Interviewer: The target is a cupredoxin domain-containing protein from Streptomyces: MPDVSMANHAFAPAELPVLAGETVTWTNDEDGEPHTVTSDTGLWDSGVIEAGASFSRMFSAPGMFRYHCGIHPEMTGAILVT

The starting nanobody, numbered sequentially along its chain, is: EVQLVESGGGLVQAGGSLRLSCAASGFTVGTNHMGWYRQAPGKQRVVVASIFTSGTTKYPDSVKGRFTISRDNAKNTVYLQMNSLKPEDTAVYYCAKMDFREGSADDHWGQGTQVTVSS

Computed backbone of the complex, before any changes:
């Protein structure tokens, strides 16, 4: 399963390639820091993901889907769906 | 002008191997997301291998372990090594330059090369 770790105010990896129909799981690996996974174009918003918690979303259409942390806007990432 | 020219297709017996080549011009393969797609008669064109600028590769389960995408930046060429071929792999194979846009992908395609796997 494709996974993104949230730690050190960063998404790792910042660009994640996936196949259409795969589910991406974001896990907050940063102790004591909340994060969100918020679509830059308003397609989704995880809400707050507390330390140790996860958020998952299936990506069904090809394209680039940029997102950020709503709490830490400098944290940015993208899902590259083929 | 972006151009992609596929070669290496042909007729092969089930269990056999083929190596496809994609000569690219008008852009650098090493700094672009590249892929191989296939289209069987009456079916949609589907991805069978991707290589990203990072070097990361992705394969659907139907070909994972049998197909390998690679690139040679000095020759500006992308390859697809296809092993353990099955009749269901019969299709036209296309090399693609993948141009991702927000919410969509605008790929550039070659003319394709036919692969036919006989039982």
């Amino acid at each position: 399963m494709p996974d993104v770790s949230m730690a050190n105010h960063a998404f790792a990896p910042a660009e994640l390639p996936v196949l259409a129909g795969e589910t991406v799981t974001w896990t907050n690996d940063e102790d004591g820091e909340p994060h969100t996974v918020t679509s830059d174009t308003g397609l989704w918003d995880s809400g707050v993901i507390e330390a140790g918690a996860s958020f998952s979303r299936m990506f069904s259409a090809p394209g680039m889907f940029r997102y950020h942390c709503g709490i830490h806007p400098e944290m940015t990432g993208a899902i590259l769906v083929t | 002008e972006v151009q992609l020219v596929e070669s290496g297709g042909g007729l092969v017996q089930a269990g056999g191997s083929l190596r496809l080549s994609c000569a690219a011009s008008g852009f650098t393969v090493g700094t672009n997301h590249m892929g191989w797609y296939r289209q069987a008669p009456g079916k949609q064109r589907v991805v069978v291998a991707s290589i990203f600028t990072s070097g990361t590769t992705k394969y659907p389960d139907s070909v994972k372990g049998r197909f390998t995408i690679s690139r040679d930046n000095a020759k500006n060429t992308v390859y697809l090594q296809m092993n353990s071929l099955k009749p269901e792999d019969t299709a036209v194979y296309y090399c693609a330059k993948m141009d991702f846009r927000e919410g969509s992908a605008d790929d550039h395609w070659g003319q394709g090369t036919q692969v036919t796997v006989s039982s």

Designer: Every structure and binding effect here is a computational prediction, not a measurement.

Interviewer: The binder's Phe100, in CDR3, rests against the target's Gly63, Met64, Leu80 and Thr82. Before I put Phe100→Tyr on the order sheet, does it hurt binding?

Designer: Yes, predicted binding suffers. The mutant has no reliable placement on the target. The added hydroxyl may be hard to accommodate on this largely nonpolar patch.

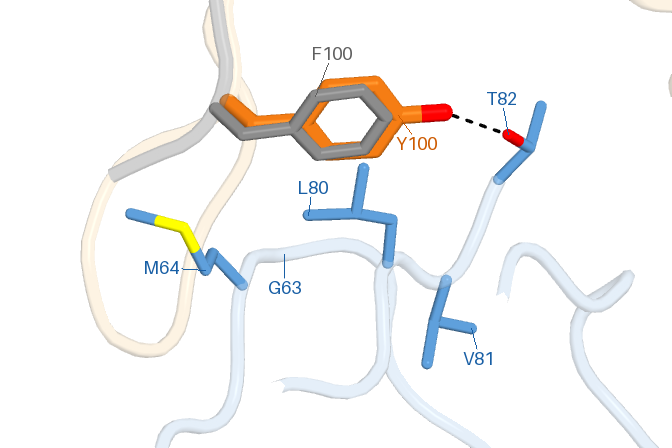
Phe100→Tyr, with the old side chain gray, the new one orange, and target Gly63, Met64, Leu80, Val81 and Thr82 blue. The close-ups each come from a single predicted structure, whose polar contacts are dashed; some don't hold up in repeat predictions, and the text doesn't count them.

Interviewer: Next door, Arg101 makes a backbone-to-backbone hydrogen bond with target Met64. What's the verdict on Arg101→Glu?

Designer: Neutral, with predicted binding about the same. The bond survives, and since it needs no side chain, the charge probably matters little. Arginine stays.

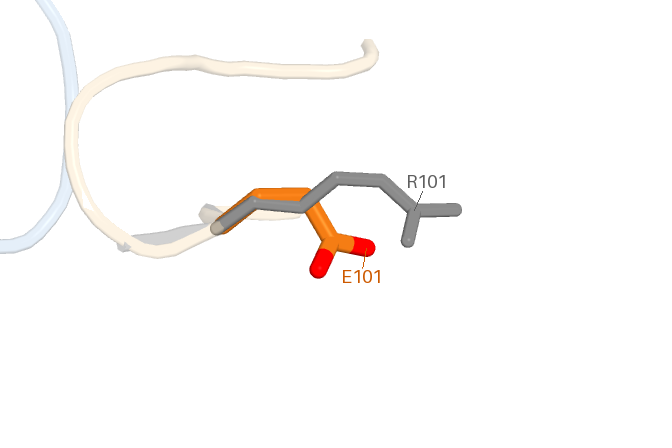
Arg101→Glu, with no target residue near enough to draw.

Interviewer: In CDR2, Phe52 lies against target Pro17, Leu80 and Thr82. Describe the predicted consequence of Phe52→Trp.

Designer: Decline. No dependable binding arrangement emerges. Tryptophan is still aromatic, but its larger ring may fit this surface poorly.

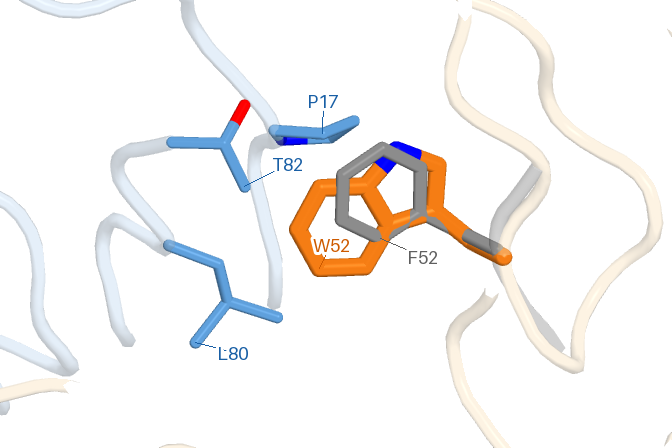
Phe52→Trp beside target Pro17, Leu80 and Thr82.

Interviewer: CDR3's Glu102 touches target Thr41 and Arg66, forming a salt bridge with that arginine and a hydrogen bond to its backbone. Does Glu102→Phe hurt?

Designer: Yes, computed binding weakens, and the pose becomes uncertain. Phenylalanine's ring can supply neither polar interaction, which likely explains it.

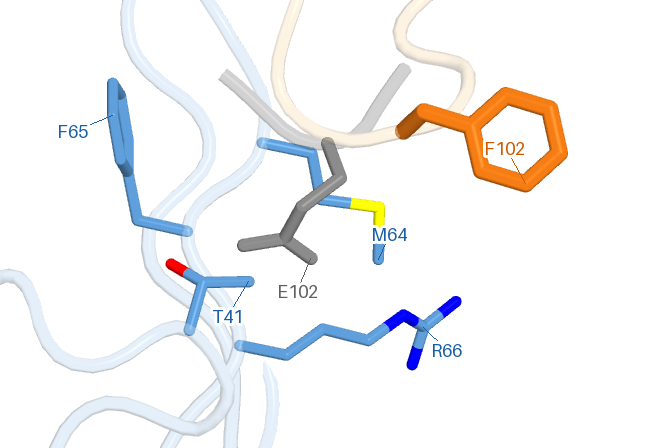
Glu102→Phe near target Thr41, Met64, Phe65 and Arg66.

Interviewer: Ser104, in the same loop, only grazes target Pro62, Gly63 and Met64. What's the verdict on Ser104→Glu?

Designer: Neutral. Modelled binding is essentially unchanged, so it isn't kept. Glutamate skims the same residues, apparently finding no partner for its charge.

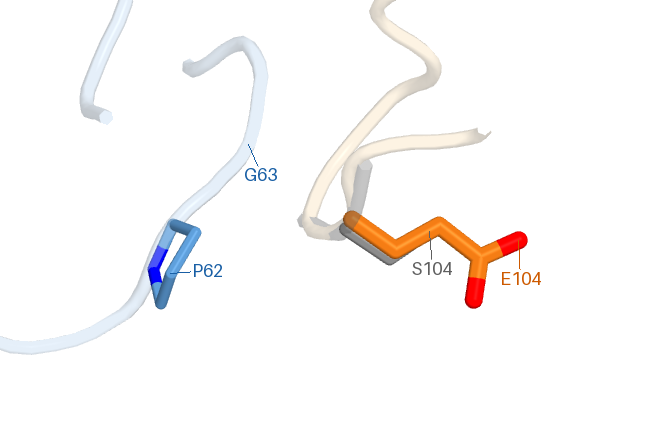
Ser104→Glu beside target Pro62 and Gly63.

Interviewer: From that same lightly touching serine, what's the prediction for Ser104→Arg?

Designer: Improvement. This becomes the best design so far, and the next mutants build on it. Arginine still only brushes target Pro62, Gly63 and Met64, so the contacts don't explain the gain.

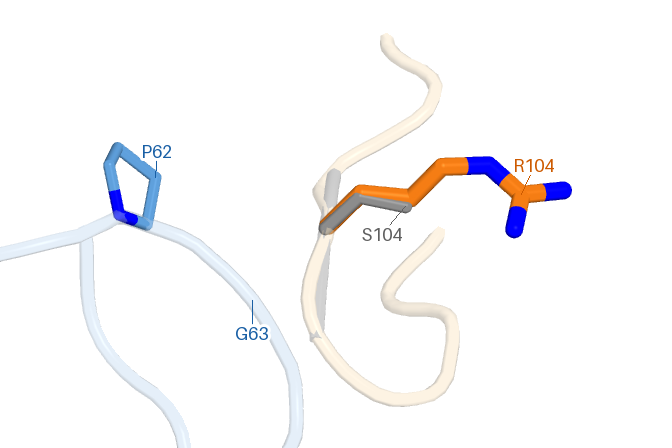
Ser104→Arg beside target Pro62 and Gly63.

Interviewer: CDR2's Lys58 lies along target Pro17, Val18 and Leu19 and forms a salt bridge with Glu22. Before I order Lys58→Ala, does it hurt?

Designer: Yes, expected binding falls, and the binder can't be placed reliably. Alanine is probably too short to cover that nonpolar stretch.

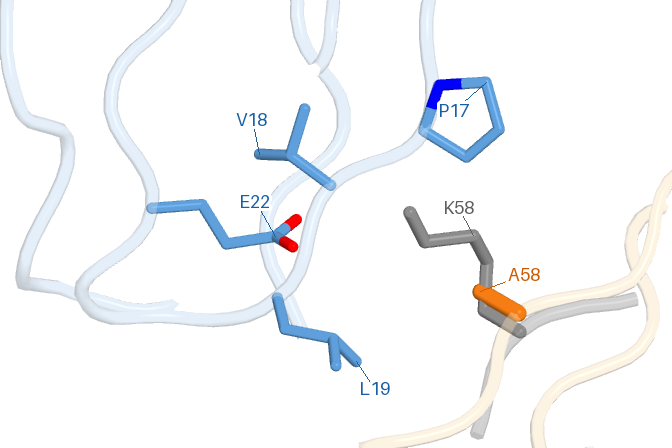
Lys58→Ala with target Pro17, Val18, Leu19 and Glu22.

Interviewer: Binder Phe100 covers the patch around target Leu80, while CDR3's Gly103 shares a backbone hydrogen bond with target Met64. What's the verdict on Phe100→Tyr plus Gly103→Glu?

Designer: Unfavorable, with much weaker predicted binding and no trustworthy pose. Tyrosine already costs something alone. Glutamate may add crowding where the backbones meet, though its share isn't isolated.

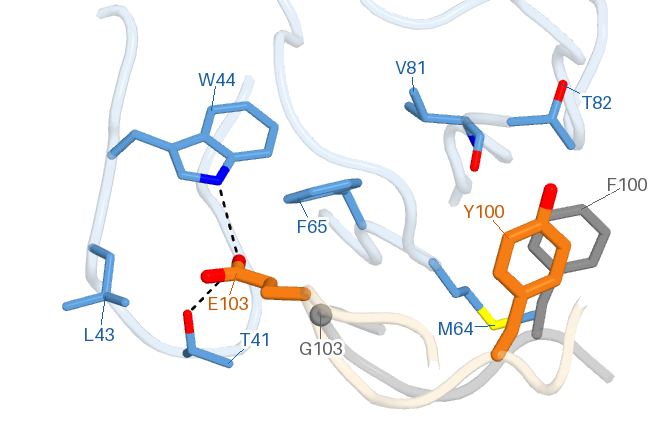
Phe100→Tyr and Gly103→Glu amid target residues including Thr41, Met64, Phe65 and Thr82.

Interviewer: Binder Glu102 meets target Thr41 and Arg66, beside the bond from binder Gly103 to target Met64. What's predicted for Glu102→Asp with Gly103→Glu?

Designer: Decline, and a large one. The placement is unresolved. Aspartate keeps the charge but may lack the reach, and replacing glycine may disturb the backbone pairing. Either could be responsible.

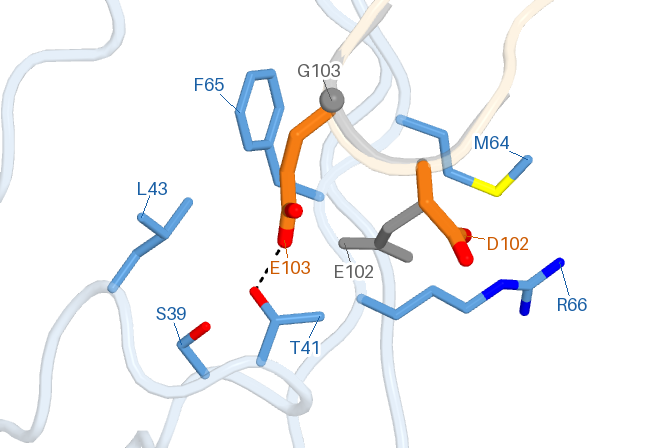
Glu102→Asp and Gly103→Glu near target residues including Thr41, Met64 and Arg66.

Interviewer: CDR3's Met98 leans on target Thr82, and binder Arg101 bonds to target Met64's backbone. Do Met98→Asn and Arg101→Thr together hurt?

Designer: No, they're predicted to be essentially neutral, and neither is kept. Threonine retains the backbone bond, while asparagine hardly reaches target Thr82. The binder's Tyr37 gains a hydrogen bond to that residue, and its Lys58 loses contact with target Pro17. These shifts may offset each other.

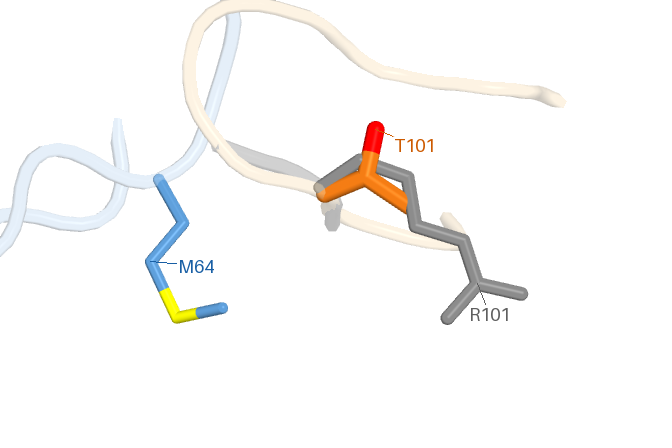
Arg101→Thr beside target Met64.

Interviewer: Back to binder Lys58, with its contacts to target Pro17, Val18, Leu19 and Glu22. What's the verdict on Lys58→His?

Designer: Unfavorable, with weaker computed binding. Histidine keeps the nonpolar contacts but loses the salt bridge. Its rigid, polar ring may not sit well enough there to compensate.

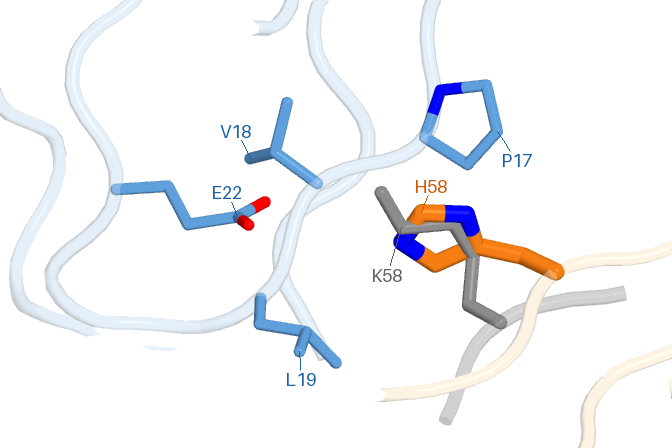
Lys58→His with target Pro17, Val18, Leu19 and Glu22.

Interviewer: In the best design so far, Phe52 contacts target Pro17 and Leu80, and CDR3's Ala105 just brushes target Pro62 and Gly63. A verdict on Phe52→Glu with Ala105→His?

Designer: Decline, predicted to be steep, with no convincing pose. Putting a charge against nonpolar residues is a plausible cause, but histidine could contribute too.

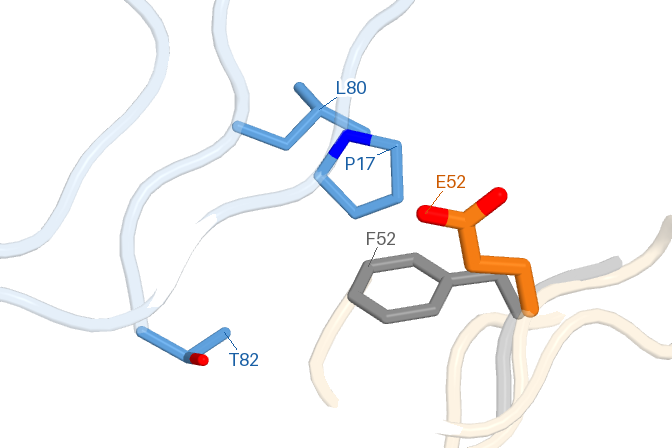
Phe52→Glu laid onto the earlier design's pose, with target Pro17, Leu80 and Thr82.

Interviewer: Binder Glu102 and Gly103 hydrogen-bond to the backbone at target Arg66 and Met64, respectively. Before I order Glu102→Ile with Gly103→Leu, does the pair hurt?

Designer: Yes, modelled binding suffers badly, and the arrangement is uncertain. Isoleucine can't reproduce glutamate's polar contacts, and leucine may crowd the target strand. Their effects can't be separated here.

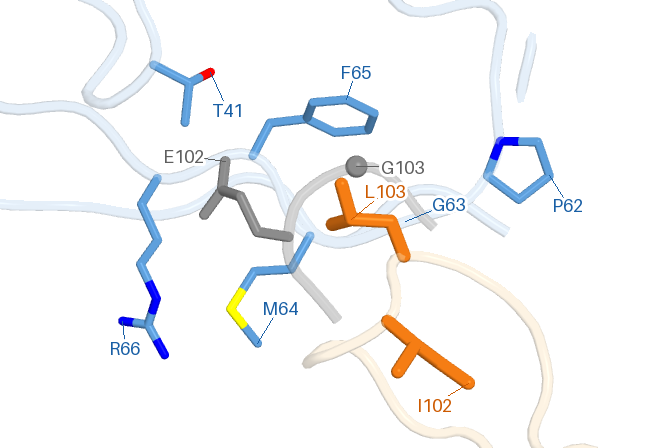
Glu102→Ile and Gly103→Leu laid onto the earlier design's pose, near target residues including Thr41, Met64 and Arg66.

Interviewer: CDR2's Ser54 has no consistent target contact, while binder Gly103 pairs with target Met64. What's the verdict on Ser54→Asp plus Gly103→Glu?

Designer: Unfavorable: predicted binding weakens, with no reliable placement. I suspect the glycine, since every mutant replacing it fares worse, but each also carries another change.

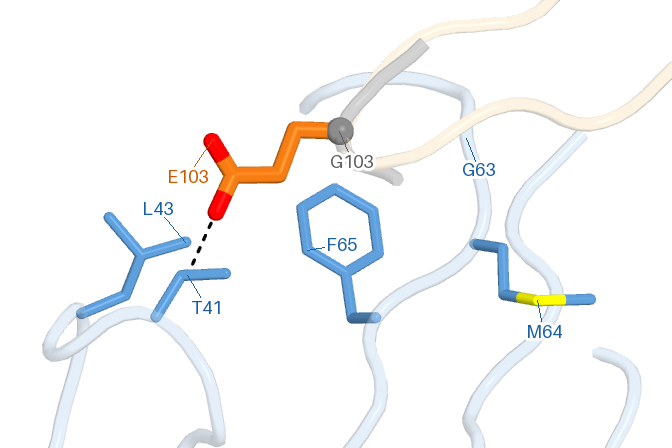
Gly103→Glu near target Thr41, Leu43, Gly63, Met64 and Phe65.

Interviewer: Binder Ala105 makes only glancing contact with target Pro62 and Gly63. Describe the predicted consequence of Ala105→Leu.

Designer: Improvement, and a large one. Leucine settles against Pro62 in a target loop, probably burying nonpolar surface that alanine can scarcely reach. It joins Arg104 in the best design so far.

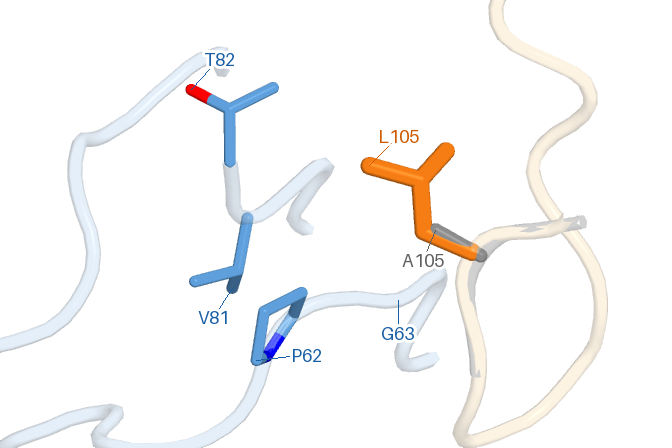
Ala105→Leu with target Pro62, Gly63, Val81 and Thr82.

Interviewer: Binder Arg101 pairs with target Met64, while binder Glu102 touches target Thr41 and holds Arg66 by salt bridge and hydrogen bond. Does Arg101→His with Glu102→Phe hurt?

Designer: Yes, expected binding drops sharply. Histidine keeps the backbone bond, and phenylalanine still touches target Thr41, but its contacts with Arg66 are gone. That loss is the likely cause, as Glu102→Phe also hurts alone. New contacts from binder Pro60 and Leu105 to target Leu19 and Thr82, respectively, don't make up for it.

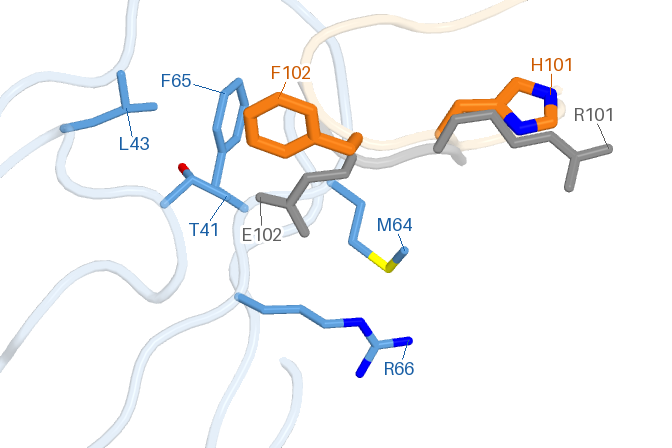
Arg101→His and Glu102→Phe near target residues including Thr41, Met64 and Arg66.

Interviewer: Binder Lys58 still spans target Pro17, Val18 and Leu19 and bridges to Glu22, while CDR3's Asp107 has no lasting target contact. What's the verdict on Lys58→Leu with Asp107→Leu?

Designer: Favorable: predicted binding improves, and both changes stay. Leu58 keeps the nonpolar contacts without the salt bridge, and Leu107 finds no steady partner on the target. Binder Glu102 loses its close packing against target Arg66 but keeps their salt bridge. Leucine may suit the stretch around target Val18 well enough to offset the lost charge pair, but neither change can be credited alone.

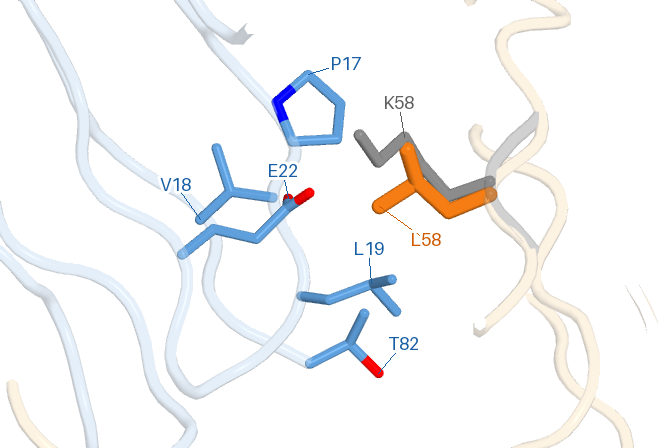
Lys58→Leu with target Pro17, Val18, Leu19, Glu22 and Thr82.

Interviewer: Which design comes out best overall?

Designer: The one carrying Lys58→Leu, Ser104→Arg, Ala105→Leu and Asp107→Leu. It's predicted to bind far better than the start, with a confidently modelled interface. Its sequence is: EVQLVESGGGLVQAGGSLRLSCAASGFTVGTNHMGWYRQAPGKQRVVVASIFTSGTTLYPDSVKGRFTISRDNAKNTVYLQMNSLKPEDTAVYYCAKMDFREGRLDLHWGQGTQVTVSS

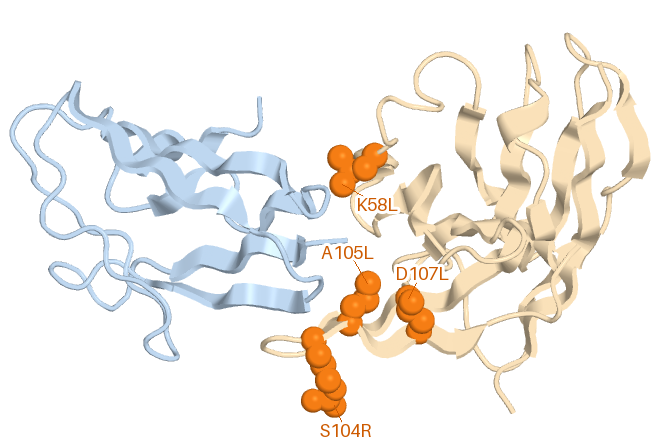
The whole final complex, with the target pale blue, the binder pale orange and side chains that differ from the start as orange spheres.

Interviewer: So what does this target want from a binder?

Designer: The predictions favor well-fitted nonpolar side chains: binder Phe52 and Phe100 around target Leu80 and Thr82, binder Leu105 on target Pro62, and a substantial aliphatic chain at binder position 58 along target Pro17 to Leu19.

They also favor backbone pairing from binder positions 101 and 103 to target Met64, with binder Glu102 reaching target Arg66. Position 101 accepts varied side chains, whereas 103 looks safest as glycine. Arginine is preferred at 104, for reasons the contacts leave open.

On the binder, they argue against tryptophan at 52, tyrosine at 100, alanine or histidine at 58, and phenylalanine at 102. A negative charge at 52 or bulk at 103 also looks risky, though that evidence comes only from paired changes.